Editing a minibinder against a Mycoplasma HNH endonuclease domain protein

The target was an HNH endonuclease domain-containing protein from an unclassified Mycoplasma, or possibly one domain of it. Its binding site spanned several strands and the neighbouring loops, mixing aromatic and polar residues.

Target sequence: MTSQEQRNKIWRNYFGTKNEGVDFAGRKITKDGDWTEEHIMPSSIKRDNSYENVIPSHRKSNENKADYNTWSDGDYTYQVKNGSKQEGYYHYIIFRKSNNSNEWTQVTPSKLK

Starting binder, 67 residues: VPVTPEMSAMLDRHFREREERRARLGLPPFEELRTREERIEYGRENLRFQEEHAEEDDAILRRRLAR

All structures and changes in binding described here were computational predictions, not experimental observations. The binder's N-terminal loop and first helix lay against target Lys81, Phe95 and Trp104, while its second helix ran past target Ser44, Asp67 to Thr70, and Val80 to Asn82. Each mutant was made from and compared with the parent sequence, meaning the best design at that point, and edits were kept only where stated.

The first mutant combined p.Leu11Trp and p.Asp12Ala in the first helix. Leu11 had rested on target Lys81, Phe95 and Trp104, while Asp12 had a salt bridge to target Lys97 and a hydrogen bond to Trp104. With both edits, the binder was expected to bind less tightly. Trp11 kept the leucine's partners and Ala12 had no stable contact, so added bulk or lost polar bonds could have been responsible.

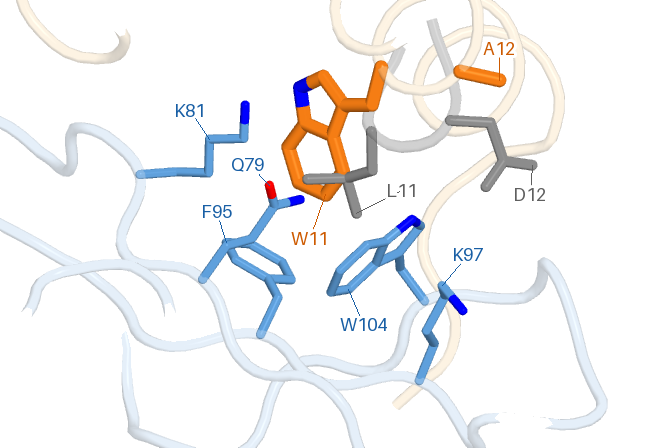
Edits p.Leu11Trp and p.Asp12Ala beside target Lys81, Phe95, Lys97 and Trp104, with old side chains gray, new ones orange and target residues blue. Only one of the repeated predictions is pictured each time, with dashes for its possible hydrogen bonds; the text counts only contacts that most of the models share.

Next, p.Leu11Trp alone replaced the leucine lying on target Lys81, Phe95 and Trp104. In the model, this appeared to leave the binder worse at binding. Trp11 touched the same residues, but binder Met7 left target Phe95 and binder His14 lost its hydrogen bond to target Lys81. The large indole may have crowded its neighbours.

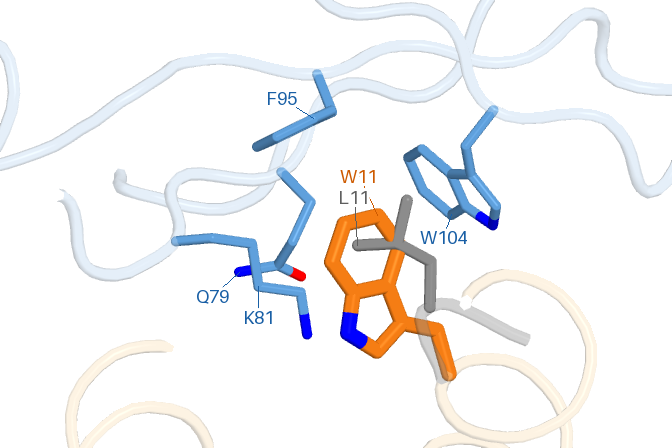
Edit p.Leu11Trp with target Gln79, Lys81, Phe95 and Trp104.

In the second helix, p.Gln50Arg replaced a glutamine that touched target Lys81 and hydrogen-bonded to the backbone of Val80 and Asn82. The predicted result was a large loss of binding relative to the parent sequence. Arg50 bonded to target Asn82 but not Val80, and brought positive charge near Lys81. Both repulsion and the missing backbone bonds probably contributed.

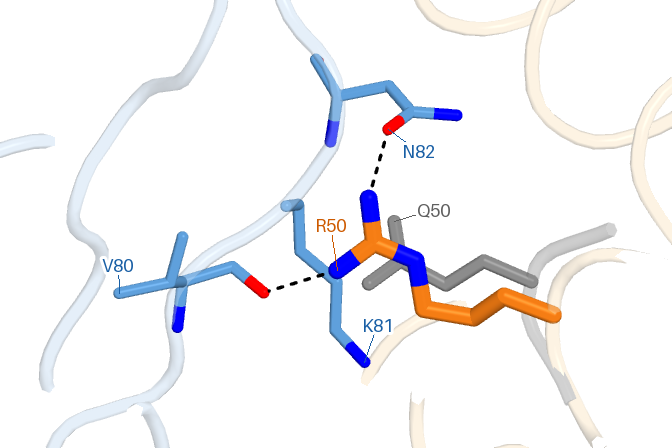
Edit p.Gln50Arg with target Val80, Lys81 and Asn82.

The edit p.Leu11Thr put a smaller, polar residue where leucine met target Lys81, Phe95 and Trp104. Computed affinity moved upward, and this mutant became the parent sequence. Thr11 retained all three contacts, binder Ser8 gained a hydrogen bond to the target's Trp104 backbone, and binder Asp12 settled against target Asn102 and Trp104. The shorter side chain may have let the helix sit closer.

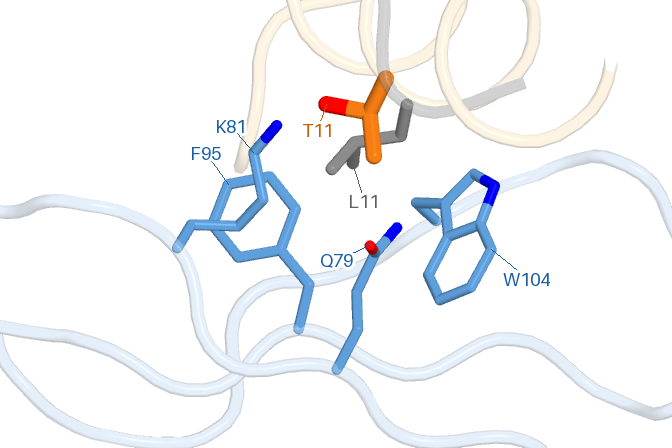
Edit p.Leu11Thr with target Gln79, Lys81, Phe95 and Trp104.

The edits p.Val1Tyr and p.Ser8Lys changed the terminal valine, which grazed target Gln106, and the first-helix serine bonded to the target's Trp104 backbone. Modelled association was strongly disfavored relative to the parent sequence. Tyr1 lay along target Gln106 to Pro109, while Lys8 touched target Glu103 without making the serine's bond. That loss may have mattered, though the edits were not separated.

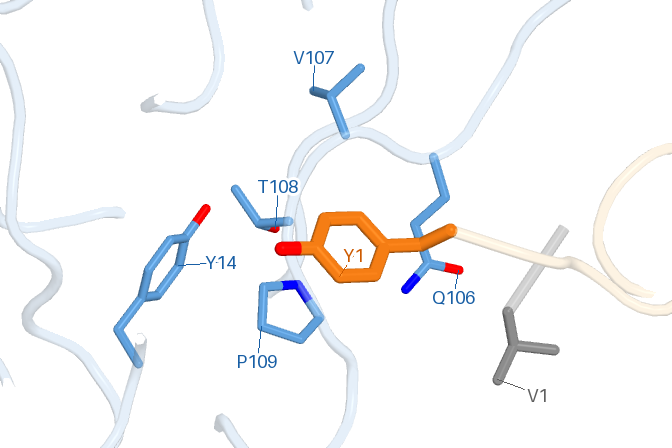
Edit p.Val1Tyr with target Gln106, Val107, Thr108 and Pro109.

In the loop between the helices, p.Phe30Glu replaced a ring that covered target Thr70, Trp71, Ser72 and Thr77. Predicted binding worsened. Glu30 made no lasting contact, presumably because a carboxylate preferred solvent to the patch the ring had buried.

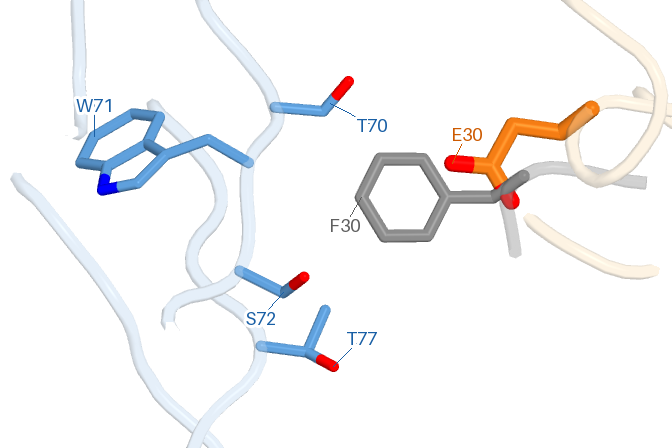
Edit p.Phe30Glu with target Thr70, Trp71, Ser72 and Thr77.

The edit p.His14Tyr changed a first-helix histidine that by then only brushed target Lys81. The binder was expected to bind much less tightly. Tyr14 made equally slight contact, while binder Asp12 lost its bond to target Trp104 and binder Phe30 left target Thr77. These modest changes did not explain so large an effect.

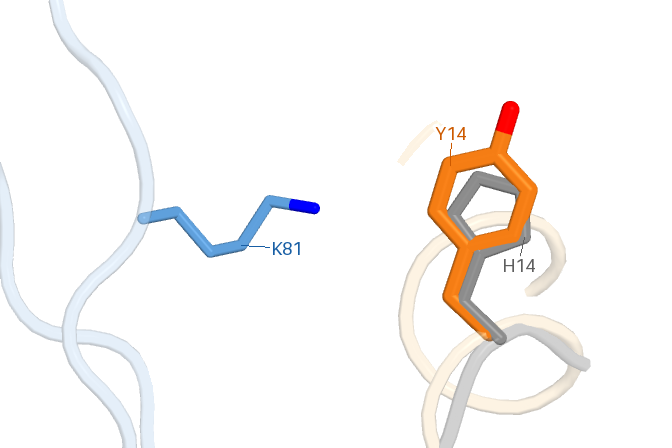
Edit p.His14Tyr with target Lys81.

With p.Gln50Val, the second helix gave up the amide that bonded to the backbone of target Val80 and Asn82. In the model, this appeared to make a poorer binder. Val50 touched target Asn82 and bonded to it through its own backbone, but its hydrocarbon side chain could not replace the amide's bonds, the likely cause.

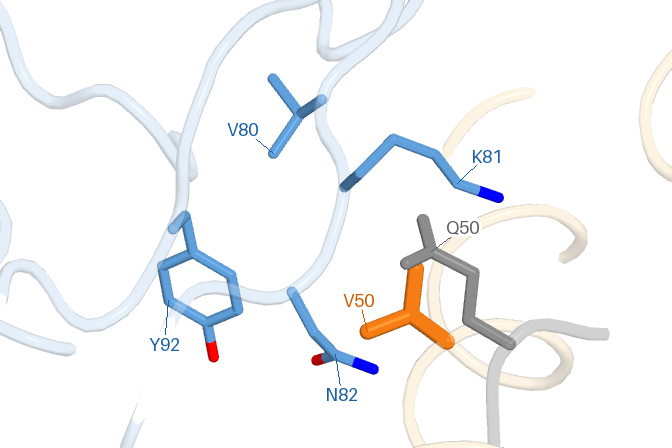
Edit p.Gln50Val with target Val80, Lys81, Asn82 and Tyr92.

One turn away, p.Leu47Val shortened a leucine resting on target Ile45 and Lys46. The predicted result was rough parity with the parent sequence, and the edit was not kept. Val47 touched target Met41 instead, perhaps exchanging one hydrophobic contact for a comparable one.

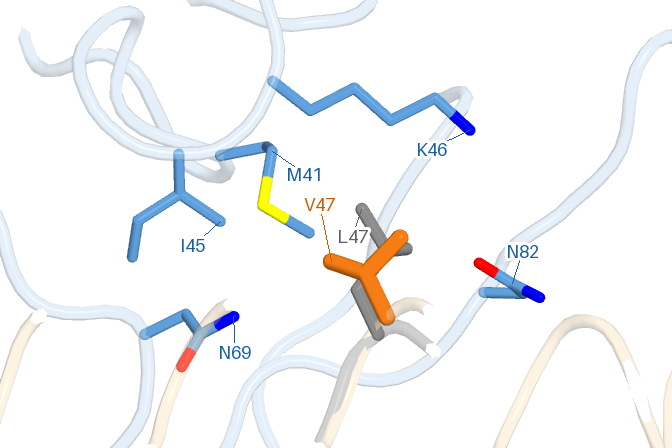
Edit p.Leu47Val with target Met41, Ile45 and Lys46.

On its own, p.Asp12Ala removed a carboxylate that lay against target Asn102 and hydrogen-bonded to Trp104. Computed affinity hardly moved, and the parent sequence stayed. Ala12 only skimmed those residues. The aspartate's contacts may have just repaid the cost of stripping water from its charge.

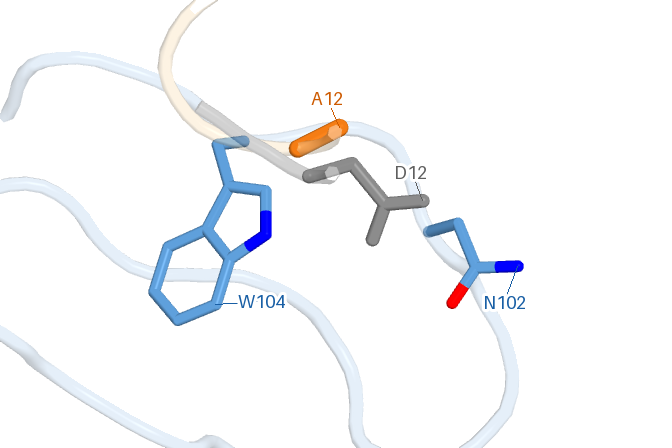
Edit p.Asp12Ala with target Asn102 and Trp104.

The same aspartate, beside target Asn102 and Trp104, was then replaced in p.Asp12Trp. Modelled association was disfavored relative to the parent sequence. Trp12 touched only target Asn102, and binder Thr11 came away from target Lys81, suggesting that the bulk disturbed the seating of the helix.

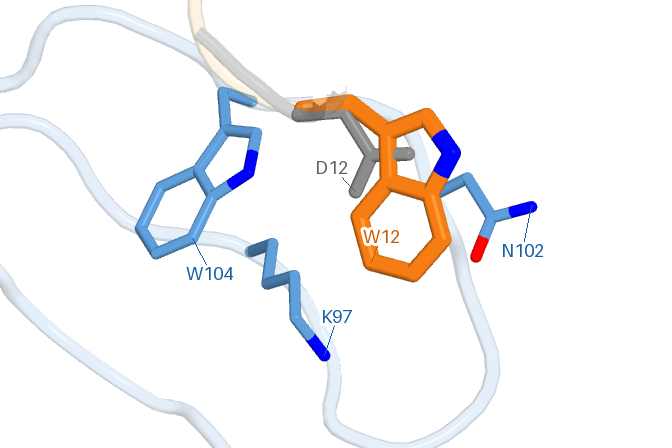
Edit p.Asp12Trp with target Lys97, Asn102 and Trp104.

In the second helix, p.Gly43Gln added a side chain where the glycine backbone bonded to target Asn69. Predicted binding worsened sharply. Gln43 kept that bond and also reached target Ile45, Tyr68 and Thr70, but binder Ile40 left target Tyr68 and binder Arg44 lost its bond to target Ser44. Glycine probably allowed a close approach that glutamine obstructed.

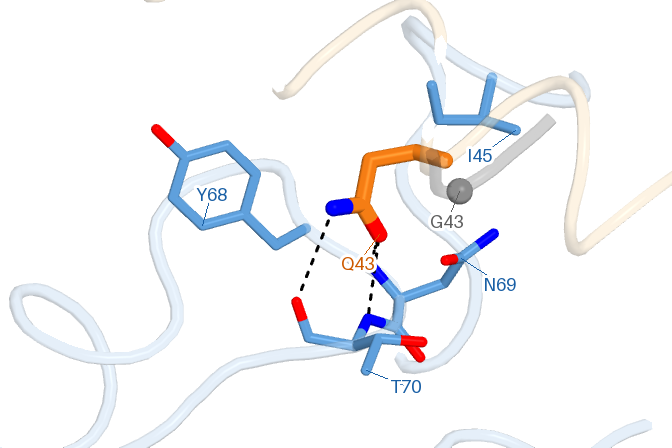
Edit p.Gly43Gln with target Ile45, Tyr68, Asn69 and Thr70.

The edit p.Asp12Asn exchanged the aspartate touching target Asn102 and Trp104 for a neutral residue of similar size. The binder was expected to bind more tightly, and this became the parent sequence. Asn12 bonded to the target's Trp104 backbone, and binder Phe15 gained contact with target Gln79 and Lys81. Unlike aspartate or alanine, asparagine offered a compact hydrogen-bond donor, which plausibly suited this loop.

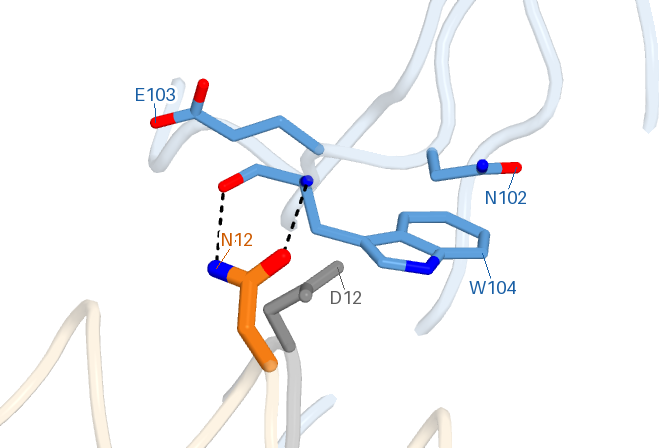
Edit p.Asp12Asn with target Asn102, Glu103 and Trp104, the old binder overlaid on the new pose.

The next mutant paired p.Ser8Asn with p.Arg64Gln. Ser8 by then only grazed target Phe95 and Trp104, and Arg64, late in the second helix, had no stable partner. In the model, the pair appeared to leave the binder better at binding, and both edits entered the parent sequence. The binder shifted, with Asn8 bonding to the backbone of target Asn102 and Trp104, and Gln64 to target Gln106. Either amide, or both, could have supplied the gain.

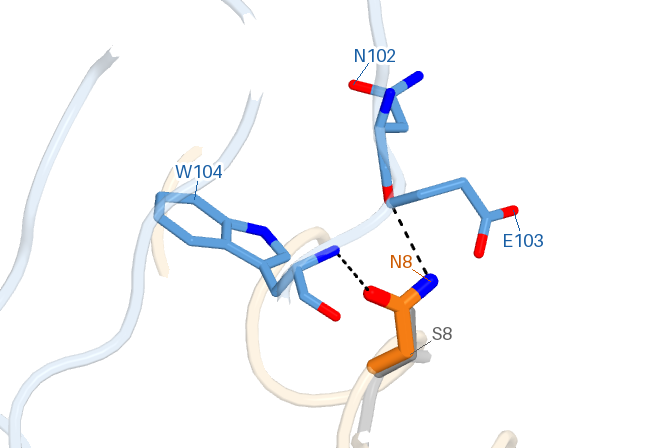
Edit p.Ser8Asn with target Asn102, Glu103 and Trp104, the old binder overlaid on the new pose.

The edit p.Asn8Arg then replaced the asparagine bridging the backbone of target Asn102 and Trp104. The predicted result was a loss of binding relative to the parent sequence. Arg8 formed a salt bridge with target Glu103, while binder Val3 left target Phe95 and Trp104. The charge pair apparently could not make up for the lost bonds and packing.

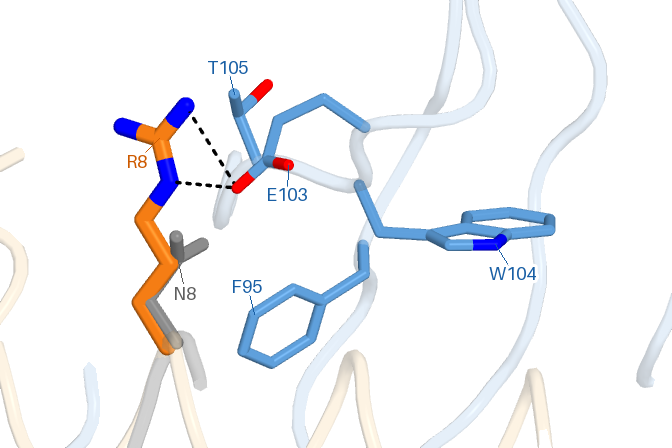
Edit p.Asn8Arg with target Phe95, Glu103 and Trp104, the old binder overlaid on the new pose.

Two second-helix edits, p.Ile40Trp and p.Gln50Leu, came together. Ile40 had rested on target Asp67 and Tyr68, and Gln50 had bonded to the backbone of target Val80 and Asn82. Computed affinity moved downward. Trp40 turned to target Ser44 and Ile45, while Leu50 lay on target Lys81 and Asn82 without the bond to Val80. Losing the amide was a likely contributor, though neither edit was isolated.

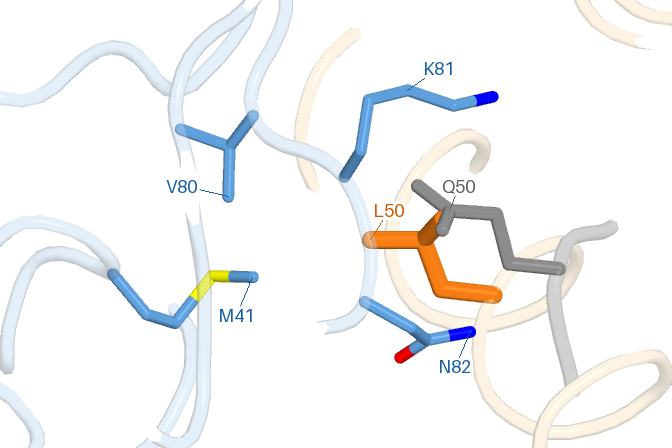
Edit p.Gln50Leu with target Met41, Val80, Lys81 and Asn82.

The edit p.Arg44Lys preserved the charge of a second-helix arginine that touched target Ile45 and bonded to the Ser44 backbone. Modelled association was less favorable than for the parent sequence. Lys44 kept the packing but lost the bond, suggesting that the guanidinium group's reach and geometry mattered beyond its charge.

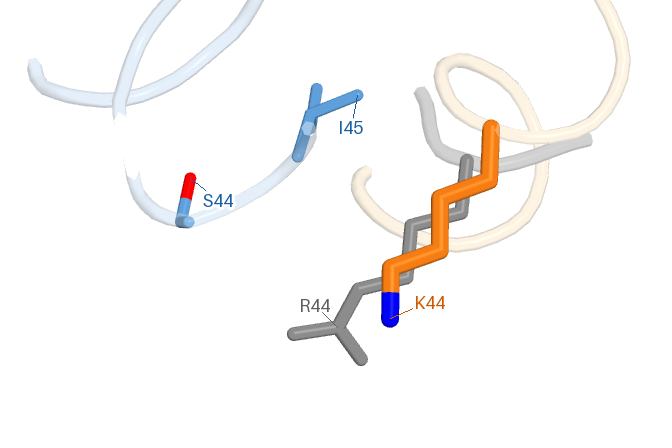
Edit p.Arg44Lys with target Ser44 and Ile45.

The edits p.Arg18Tyr and p.Arg44Met replaced a first-helix arginine bonded to target Gln79 and the arginine contacting target Ser44 and Ile45. Predicted binding worsened. The binder shifted, Tyr18 found no stable partner, and Met44 retained only target Ile45. Either lost hydrogen bond might have accounted for the decline.

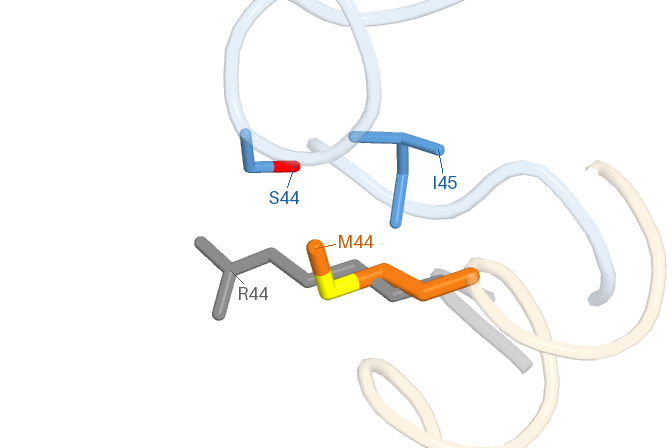
Edit p.Arg44Met with target Ser44 and Ile45.

The best design carried p.Ser8Asn, p.Leu11Thr, p.Asp12Asn and p.Arg64Gln. It was predicted to bind far better than the starting binder, and its interface was modelled with confidence.

Final binder: VPVTPEMNAMTNRHFREREERRARLGLPPFEELRTREERIEYGRENLRFQEEHAEEDDAILRRQLAR

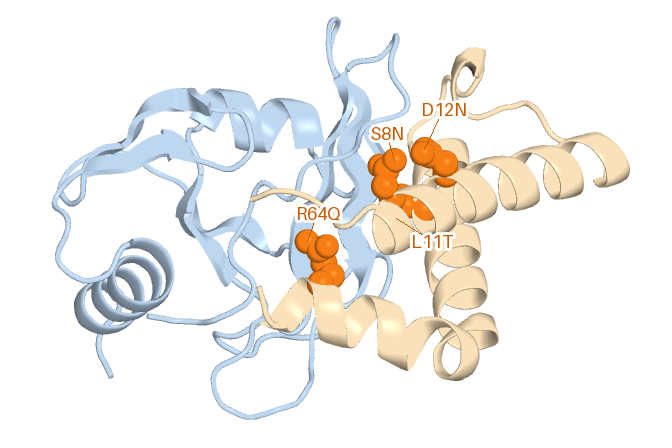
The final complex, with the target pale blue, the binder pale orange and side chains that differ from the start as orange spheres.

Overall, the predictions favored compact, neutral, polar residues facing the target's Asn102 to Trp104 loop: threonine at binder position 11 and asparagine at 12. They also favored Asn8 and Gln64, although that gain belonged to the pair. Elsewhere on the binder, they favored keeping the Phe30 ring over target Thr70 to Ser72, Gly43 against target Asn69, and Arg44 and Gln50 for their hydrogen bonds to the target backbone. Binder position 47 accepted leucine or valine, and histidine was preferred to tyrosine at 14 for unclear reasons. The predictions disfavored tryptophan at 11 or 12, glutamate at 30, glutamine at 43, and trading the backbone-bonding side chains at 8, 44 or 50 for residues that offered mainly charge or packing.